Researcher: The target is methylmalonyl-CoA mutase, or a domain of it: MSEDSTRNVRCLVAKVGLDGHDRGAHVITRAFRDAGFEVIYSGLHKAPDEIVQAAVQEDVDVLGISILSGAHNTLVPKIIEGLAEYDAAEDTLVIVGGIIPDEDRADLEAAGVDAIFGPGTPMADTISFIESNAPHRD
The starting design is an antibody Fv: VH: QVQLVQSGAEVKKPGASVKVSCKASGYNIRFNYMHWVRQAPGQGLEWMGYIYPLDGYTEYNQKFKDRVTMTRDTSTSTVYMELSSLRSEDTAVYYCARLGIRRRSLDYWGQGTLVTVSS VL: DVVMTQSPLSLPVTLGQPASISCRSSQSLLLFERINLLHWFQQRPGQSPRRLIYKASNRASGVPDRFSGSGSGTDFTLKISRVEAEDVGVYYCSQSRKLPYTFGGGTKVEIK

This is the structural model for those sequences.
């Protein structure tokens, strides 16, 4: 893969809701930067509309949402709906990381999540997914 | 090139089980749901369920939930569908089909496996 | 379950003439009020289904431009502008908005 292809991928790594843990998000951020992606980290305790504004303002290719609580069924659909309001949903690959119960996968995917990665997923698989599926830009 | 190659035709008696394989090539199978769809002779398409090969998560059509099992072996790039307690109405062509990530549609289909259930 | 209703069930067409197939869903297939999760497949005699149209109106790679899809929400149409002999087969609409995924009953296109 050419260096130009990997330098074109821009990721927002987001912690959403009242989660106070940012250690996993910083690990992800560092790994994505080491892979050659441009990475923006949202910080803690962001509301869905704040994450959407950041993704749209920064024109990201990938939105990585990190959730540890059970709020994913409320917050993730709100983020995806917000992306759609700015015509960004088709141009943004949406990844959810964290502990997602198996029964919630279909609902999140129907809401527009492109991949769900649990805590046991090797970082290399997440990076490979992004490299294979990130939207191409002109 | 994405290709899905299924195991060969099978003839089974009522009450038996069948396990159909679907070997994928040309992409990393871990990241795409694999669906199974069947078609009885002269009839339309019926969705049976899917598996996510990365973690083995499955969803089954309630019609088949007690009789269907889907599994995968990512080291051989293969998914499997097993249907138990076969009945004559289970005679059909069984297809594996890949769910495209961005398009959310079944973009590549296997060649189909005819399973015939007869006394 | 989302019920998918196709019409007509049988569609004899003269070579070179247009064909039009209707698909109606029992629930809206819009994701986020913008993305129709409705797809069209072609199954030629003796073959596996082949994707023609995804997300209501997007032609899949390798599909001739005589095929087009339109519609939104619950009402969708597949059009073939000029039917060719190779277009004989059964056409299915399908929804991926809600589990279980469901298909229309099929429309058999044949040359008269």
């Amino acid at each position: 893969m050419s260096e130009d292809s990997t330098r074109n991928v821009r990721c927002l790594v987001a912690k959403v809701g009242l989660d106070g843990h940012d250690r996993g998000a910083h690990v992800i951020t560092r790994a994505f930067r080491d892979a050659g992606f441009e990475v923006i980290y949202s910080g803690l305790h962001k509301a869905p509309d704040e994450i959407v504004q950041a993704a749209v303002q920064e024109d990201v290719d990938v939105l990585g949402i990190s959730i540890l609580s059970g709020a994913h069924n409320t917050l993730v659909p709100k983020i995806i709906e917000g992306l759609a309001e700015y015509d960004a949903a088709e141009d943004t690959l949406v990844i959810v990381g964290g502990i997602i119960p198996d029964e919630d996968r279909a609902d999140l995917e129907a809401a527009g999540v492109d991949a769900i990665f649990g805590p046991g997923t090797p970082m290399a698989d997440t990076i490979s997914f992004i490299e294979s599926n990130a939207p191409h830009r002109d | 090139q994405v290709q899905l190659v299924q195991s060969g035709a099978e003839v089974k008696k009522p009450g038996a089980s069948v396990k159909v394989s679907c070997k994928a090539s040309g992409y990393n199978i871990r990241f795409n749901y694999m669906h199974w769809v069947r078609q009885a002779p002269g009839q339309g398409l019926e969705w049976m369920g899917y598996i996510y090969p990365l973690d083995g998560y499955t969803e089954y059509n309630q019609k088949f939930k007690d009789r269907v099992t889907m599994t995968r072996d990512t080291s051989t790039s293969t998914v499997y569908m097993e249907l138990s307690s076969l009945r004559s109405e289970d005679t059909a062509v069984y297809y594996c089909a890949r769910l495209g990530i961005r398009r959310r549609s079944l973009d590549y289909w296997g060649q189909g496996t005819l399973v015939t259930v007869s006394s | 379950d989302v019920v998918m209703t196709q019409s007509p069930l049988s569609l004899p067409v003269t070579l070179g003439q247009p064909a039009s197939i209707s698909c109606r869903s029992s629930q809206s297939l819009l994701l986020f009020e913008r993305i129709n999760l409705l797809h069209w497949f072609q199954q030629r005699p003796g073959q596996s289904p082949r994707r023609l149209i995804y997300k209501a109106s997007n032609r899949a790679s390798g599909v001739p431009d005589r095929f087009s899809g339109s519609g939104s929400g619950t009402d969708f149409t597949l059009k073939i502008s000029r039917v060719e002999a190779e277009d004989v087969g059964v056409y299915y609409c399908s929804q991926s908005r809600k589990l279980p995924y469901t298909f229309g009953g099929g429309t058999k296109v044949e040359i008269k």
How does it sit?

Modeller: Every structure and outcome here is a computed prediction, with no experiment behind it. Numbering runs sequentially along the heavy chain (HC) and light chain (LC). HC F31, L54 and I101 cover a patch around target F117 and F129. HC R30, D55 and R102 form salt bridges with target D125, R105 and D114, while HC Y33 and R104 hydrogen-bond to target E109. LC L31 and F32 lie against the target's A110–A111 stretch.

Researcher: After LC L31F/R97L, does the binder attach better than before?

Modeller: No, it is predicted to attach far less well. L31, in CDR-L1, rests on target A110 and A111, whereas R97, in CDR-L3, has no stable partner. The variant has no reliable placement, so neither edit can be singled out.

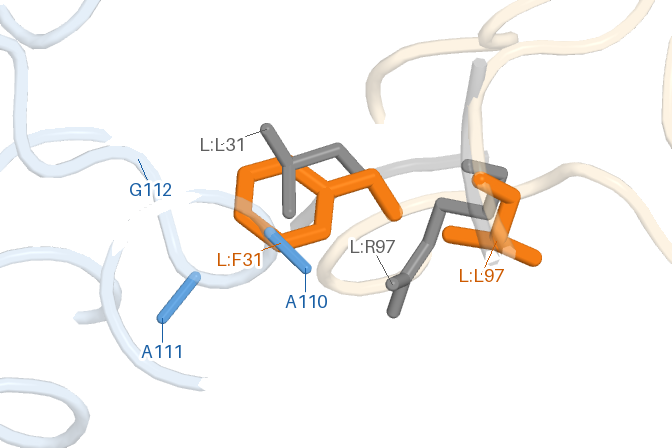
LC L31F/R97L beside target A110, A111 and G112, with old side chains gray, new ones orange and target residues blue. In every panel, a dashed line is a polar contact in that particular model; the discussion ignores those that don't recur across predictions.

Researcher: Evaluate HC R104M: better, worse or equivalent?

Modeller: A worse binder, as modelled. This CDR-H3 arginine leans on target E109 and hydrogen-bonds to the backbone of E109 and V113. Methionine only rests against target A110. Its side chain cannot donate hydrogen bonds, which probably explains the loss.

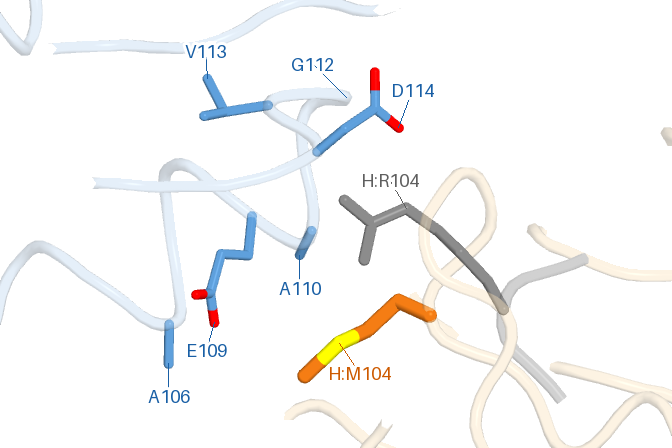
HC R104M near target E109, A110 and V113.

Researcher: Claim: LC R34Y/R97W improves on the reference, our best design so far. Agree?

Modeller: Disagree; predicted binding is far worse. Neither arginine holds a steady contact, so lost contacts do not explain why the pose becomes uncertain. Removing two positive charges may hurt against this acidic target.

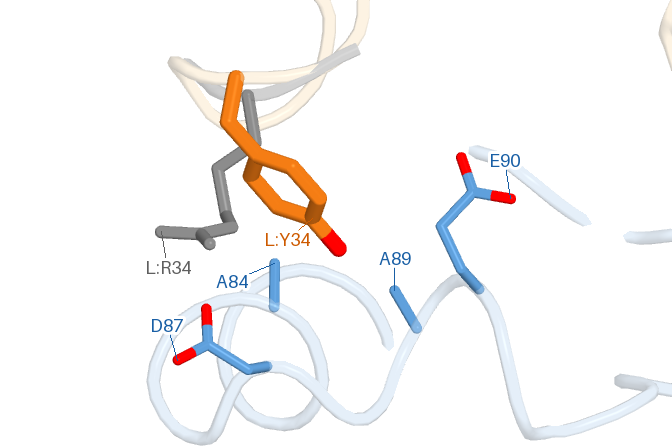
LC R34Y, laid onto the reference pose, near target A84, D87 and E90.

Researcher: Does HC F31Y make it attach better?

Modeller: No, the prediction is much poorer. F31, in CDR-H1, nestles against target F117, D125, S128 and F129, and with tyrosine no dependable pose emerges. The only addition is a hydroxyl, suggesting little tolerance for extra length or polarity there.

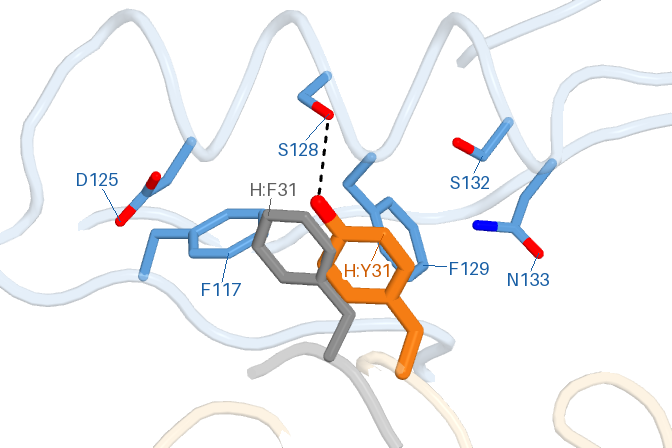
HC F31Y among target F117, D125, S128 and F129.

Researcher: How do you rate HC L54M/R102D?

Modeller: A far worse binder in the prediction, with no settled pose. L54, in CDR-H2, touches target F117. R102, in CDR-H3, pairs with target D114, lies on L93 and bonds to the backbone of E90 and T92. Aspartate would face a like charge, a plausible cause, though L54M may contribute.

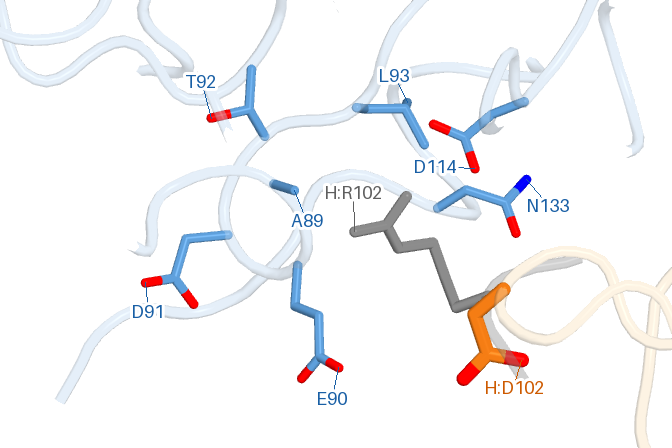
HC R102D near target E90, T92, L93 and D114.

Researcher: Suppose I claim HC F31G/Y57F binds better.

Modeller: I disagree; it is expected to bind far worse, and its placement is unresolved. Glycine removes the side chain covering target F117 and F129. Y57, which lies against target D102 from CDR-H2, loses its hydroxyl. Emptying the hydrophobic patch looks costlier, but the effects are not separated.

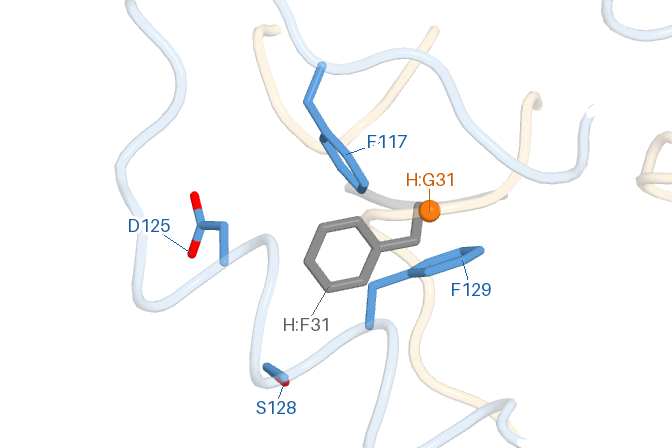
HC F31G facing target F117, D125, S128 and F129.

Researcher: Is attachment better with HC F31M?

Modeller: No, it is predicted to be weaker. Methionine keeps only target F129 from phenylalanine's contacts. HC Y50 gains a hydrogen bond to target E109, while HC R104 stops leaning on that residue. A slender, flexible chain seems to cover this patch poorly.

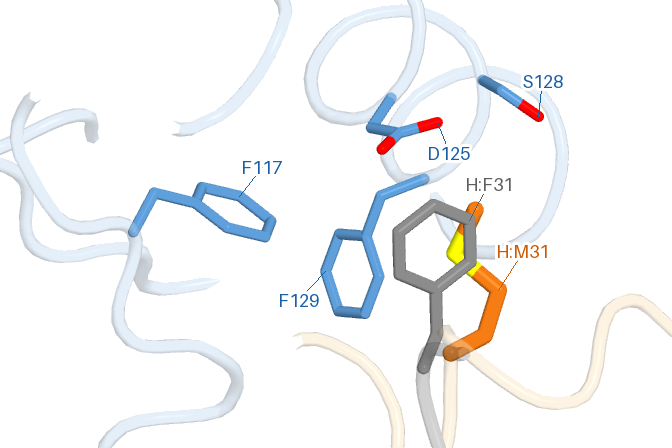
HC F31M beside target F117, D125, S128 and F129.

Researcher: Evaluate HC Y52W/Y57R against the reference.

Modeller: A worse binder, by prediction. In CDR-H2, Y52 only grazes target R105 and F117, and Y57 rests on target D102. Arginine could in principle pair with D102, but it would also be near R105, and tryptophan needs more room. Without a trustworthy pose, the cause stays open.

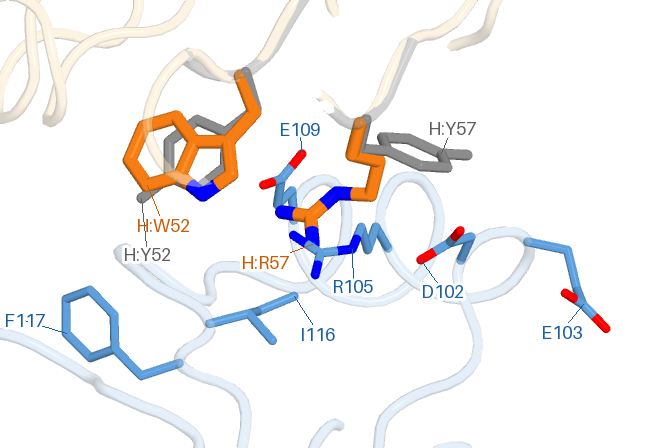
HC Y52W/Y57R, laid onto the reference pose, near target D102, R105 and F117.

Researcher: Claim: HC Y57I with LC F32D is an improvement.

Modeller: Disagree; modelled binding is far worse, with no clear pose. The rings that meet target D102 and A111 both disappear. Aspartate at LC 32 puts a charge against a nonpolar spot with acidic neighbours, which may be part of the trouble.

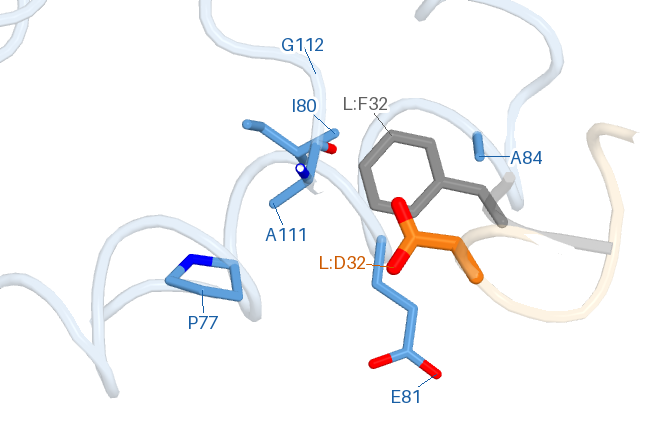
LC F32D near target I80, E81, A84 and A111.

Researcher: After HC F31L/Y50F, does it attach better?

Modeller: Yes, far better in the prediction, and this becomes the reference. Leucine keeps target D125, S128 and F129, though not F117. Y50 only brushes target A106, and F50 has no lasting contact. Elsewhere, HC Y57 and R104 gain hydrogen bonds to the backbone of target A106 and G112 respectively, and HC I101 reaches target N133. HC R102 loses its bond to target T92, and R104 its packing on E109. Compact leucine may let the loops settle differently, but the credit belongs to the pair.

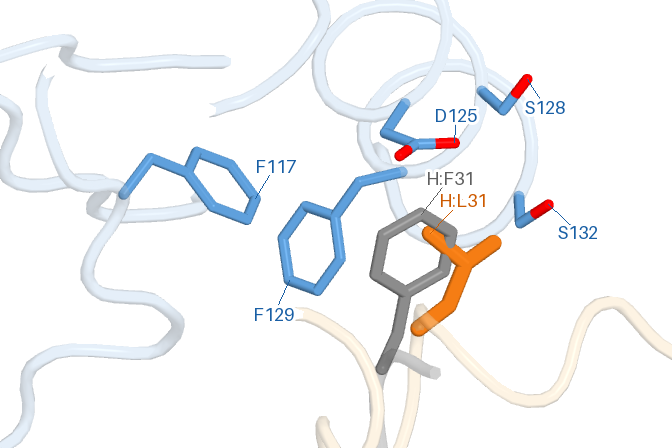
HC F31L beside target F117, D125, S128 and F129.

Researcher: Is HC I101F better, worse or equivalent?

Modeller: Far worse, as computed. I101, in CDR-H3, fits against target F129 and N133, and phenylalanine leaves the binder without a convincing pose. The ring is probably too bulky for that space.

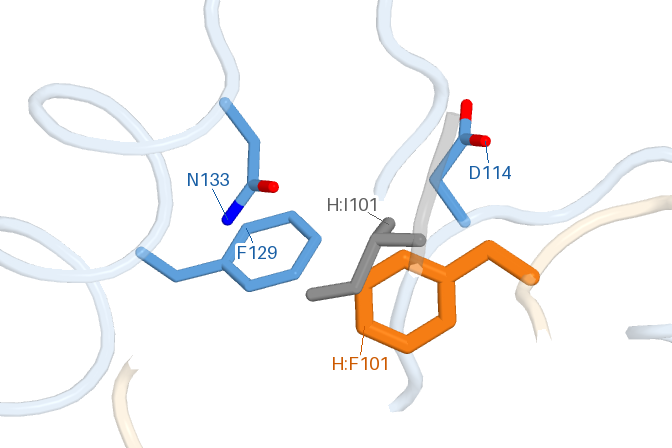
HC I101F near target D114, F129 and N133.

Researcher: Claim: HC R102V with LC F32R beats the reference.

Modeller: Disagree; it is predicted to bind far worse and cannot be placed reliably. Valine cannot replace R102's salt bridge to target D114 or its bond to the E90 backbone. LC F32 now sits among target I80, A84, A89 and A111, a nonpolar surface unlikely to welcome arginine. Either edit could be responsible.

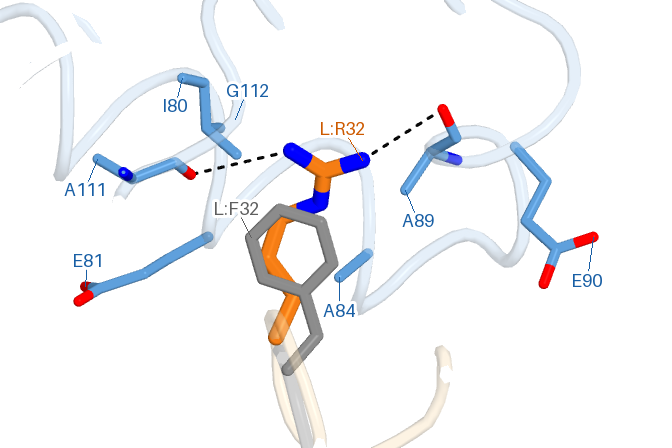
LC F32R among target I80, A84, A89 and A111.

Researcher: Does HC I101V improve attachment?

Modeller: Yes, it is predicted to attach better, and it carries forward. Valine keeps target F129 and N133 with one carbon fewer, while LC R34 loses a hydrogen bond to the backbone of target A84. The contacts do not explain the gain, though a tight space would fit both this and the phenylalanine result.

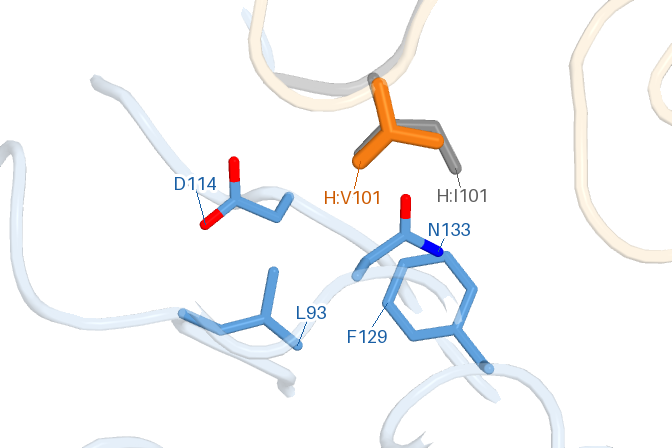
HC I101V beside target F129 and N133.

Researcher: What is your verdict on HC L31F/V101E?

Modeller: A worse binder, as modelled. Phenylalanine touches target S128 and F129, just as leucine does in the reference, but glutamate loses hold of F129 and N133, and the pose shifts. HC R102 picks up the backbone of target A89, and HC R103 reaches target E109 and D114. However, HC R30, L54 and D55 lose contacts with target D125, F117 and R105. A charge beside F129 is a likely culprit, though not isolated.

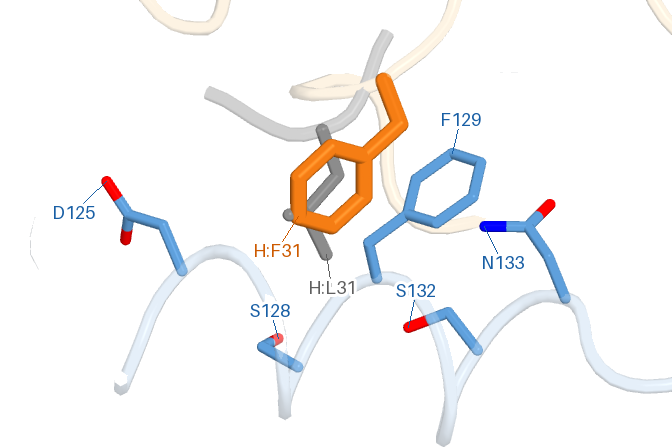
HC L31F near target D125, S128 and F129.

Researcher: Claim: HC I29F with LC F32W binds better than the reference.

Modeller: Agree, predicted binding is better, and both edits are kept. HC 29, in CDR-H1, has no stable target contact either way. Tryptophan retains target I80, A84 and A89, adds E90 and G112, and hydrogen-bonds to the A111 backbone, which phenylalanine's ring cannot do. HC N28 also gains a hydrogen bond to target S128, and HC L31 regains D125. Tryptophan offers the clearer explanation, but I29F may help by reshaping its loop.

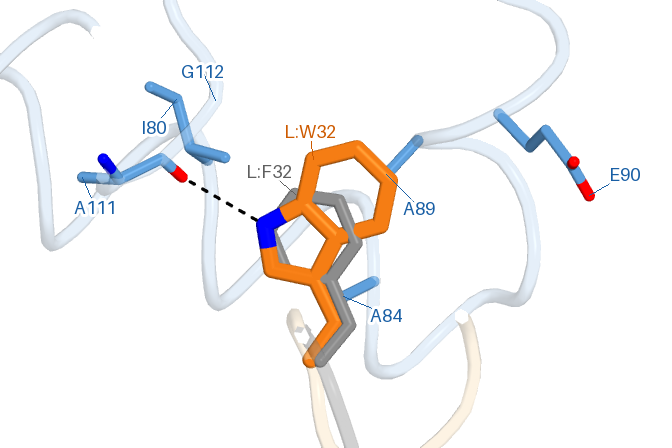
LC F32W among target I80, A84, A89, E90, A111 and G112.

Researcher: Which design is best overall?

Modeller: The one carrying HC I29F/F31L/Y50F/I101V and LC F32W, predicted to bind far better than the start, with a confidently modelled interface: VH: QVQLVQSGAEVKKPGASVKVSCKASGYNFRLNYMHWVRQAPGQGLEWMGFIYPLDGYTEYNQKFKDRVTMTRDTSTSTVYMELSSLRSEDTAVYYCARLGVRRRSLDYWGQGTLVTVSS VL: DVVMTQSPLSLPVTLGQPASISCRSSQSLLLWERINLLHWFQQRPGQSPRRLIYKASNRASGVPDRFSGSGSGTDFTLKISRVEAEDVGVYYCSQSRKLPYTFGGGTKVEIK

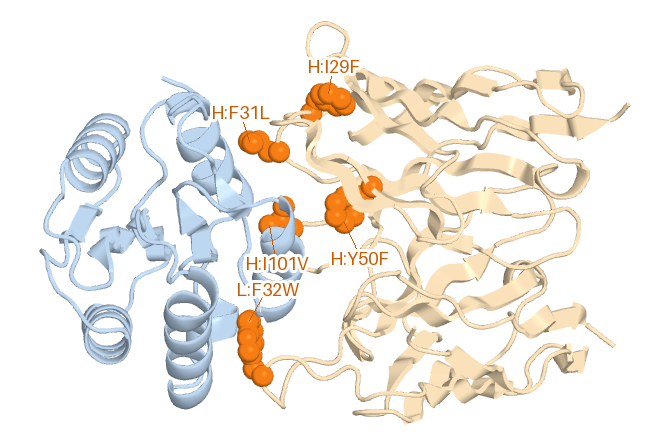
The final complex, with the target pale blue, the binder pale orange and side chains that differ from the start as orange spheres.

Researcher: What does this target want from a binder?

Modeller: The predictions favor compact, branched hydrophobic residues around target F129: leucine at HC 31 and valine at HC 101, with HC L54 on neighbouring F117. At LC 32 they favor a large aromatic over target I80, A84 and A89, ideally one that can also bond to the A111 backbone.

Polar contacts surround these patches. In the final model, HC R104 bonds to the backbone of target E109, G112 and V113 and takes over the D114 salt bridge, while HC R102 holds the E90 backbone. HC Y33 bonds to target E109, and HC Y57 to the A106 backbone. HC R30, HC D55, LC R34 and LC K55 pair with target D125, R105, D87 and E90 respectively.

The predictions argue against tyrosine or methionine at HC 31, phenylalanine at HC 101 and methionine at HC 104. Less firmly, since the edits come in pairs, they also disfavor charges at HC 101 or LC 32, glycine at HC 31, and replacing HC Y57, HC R102 or LC R97.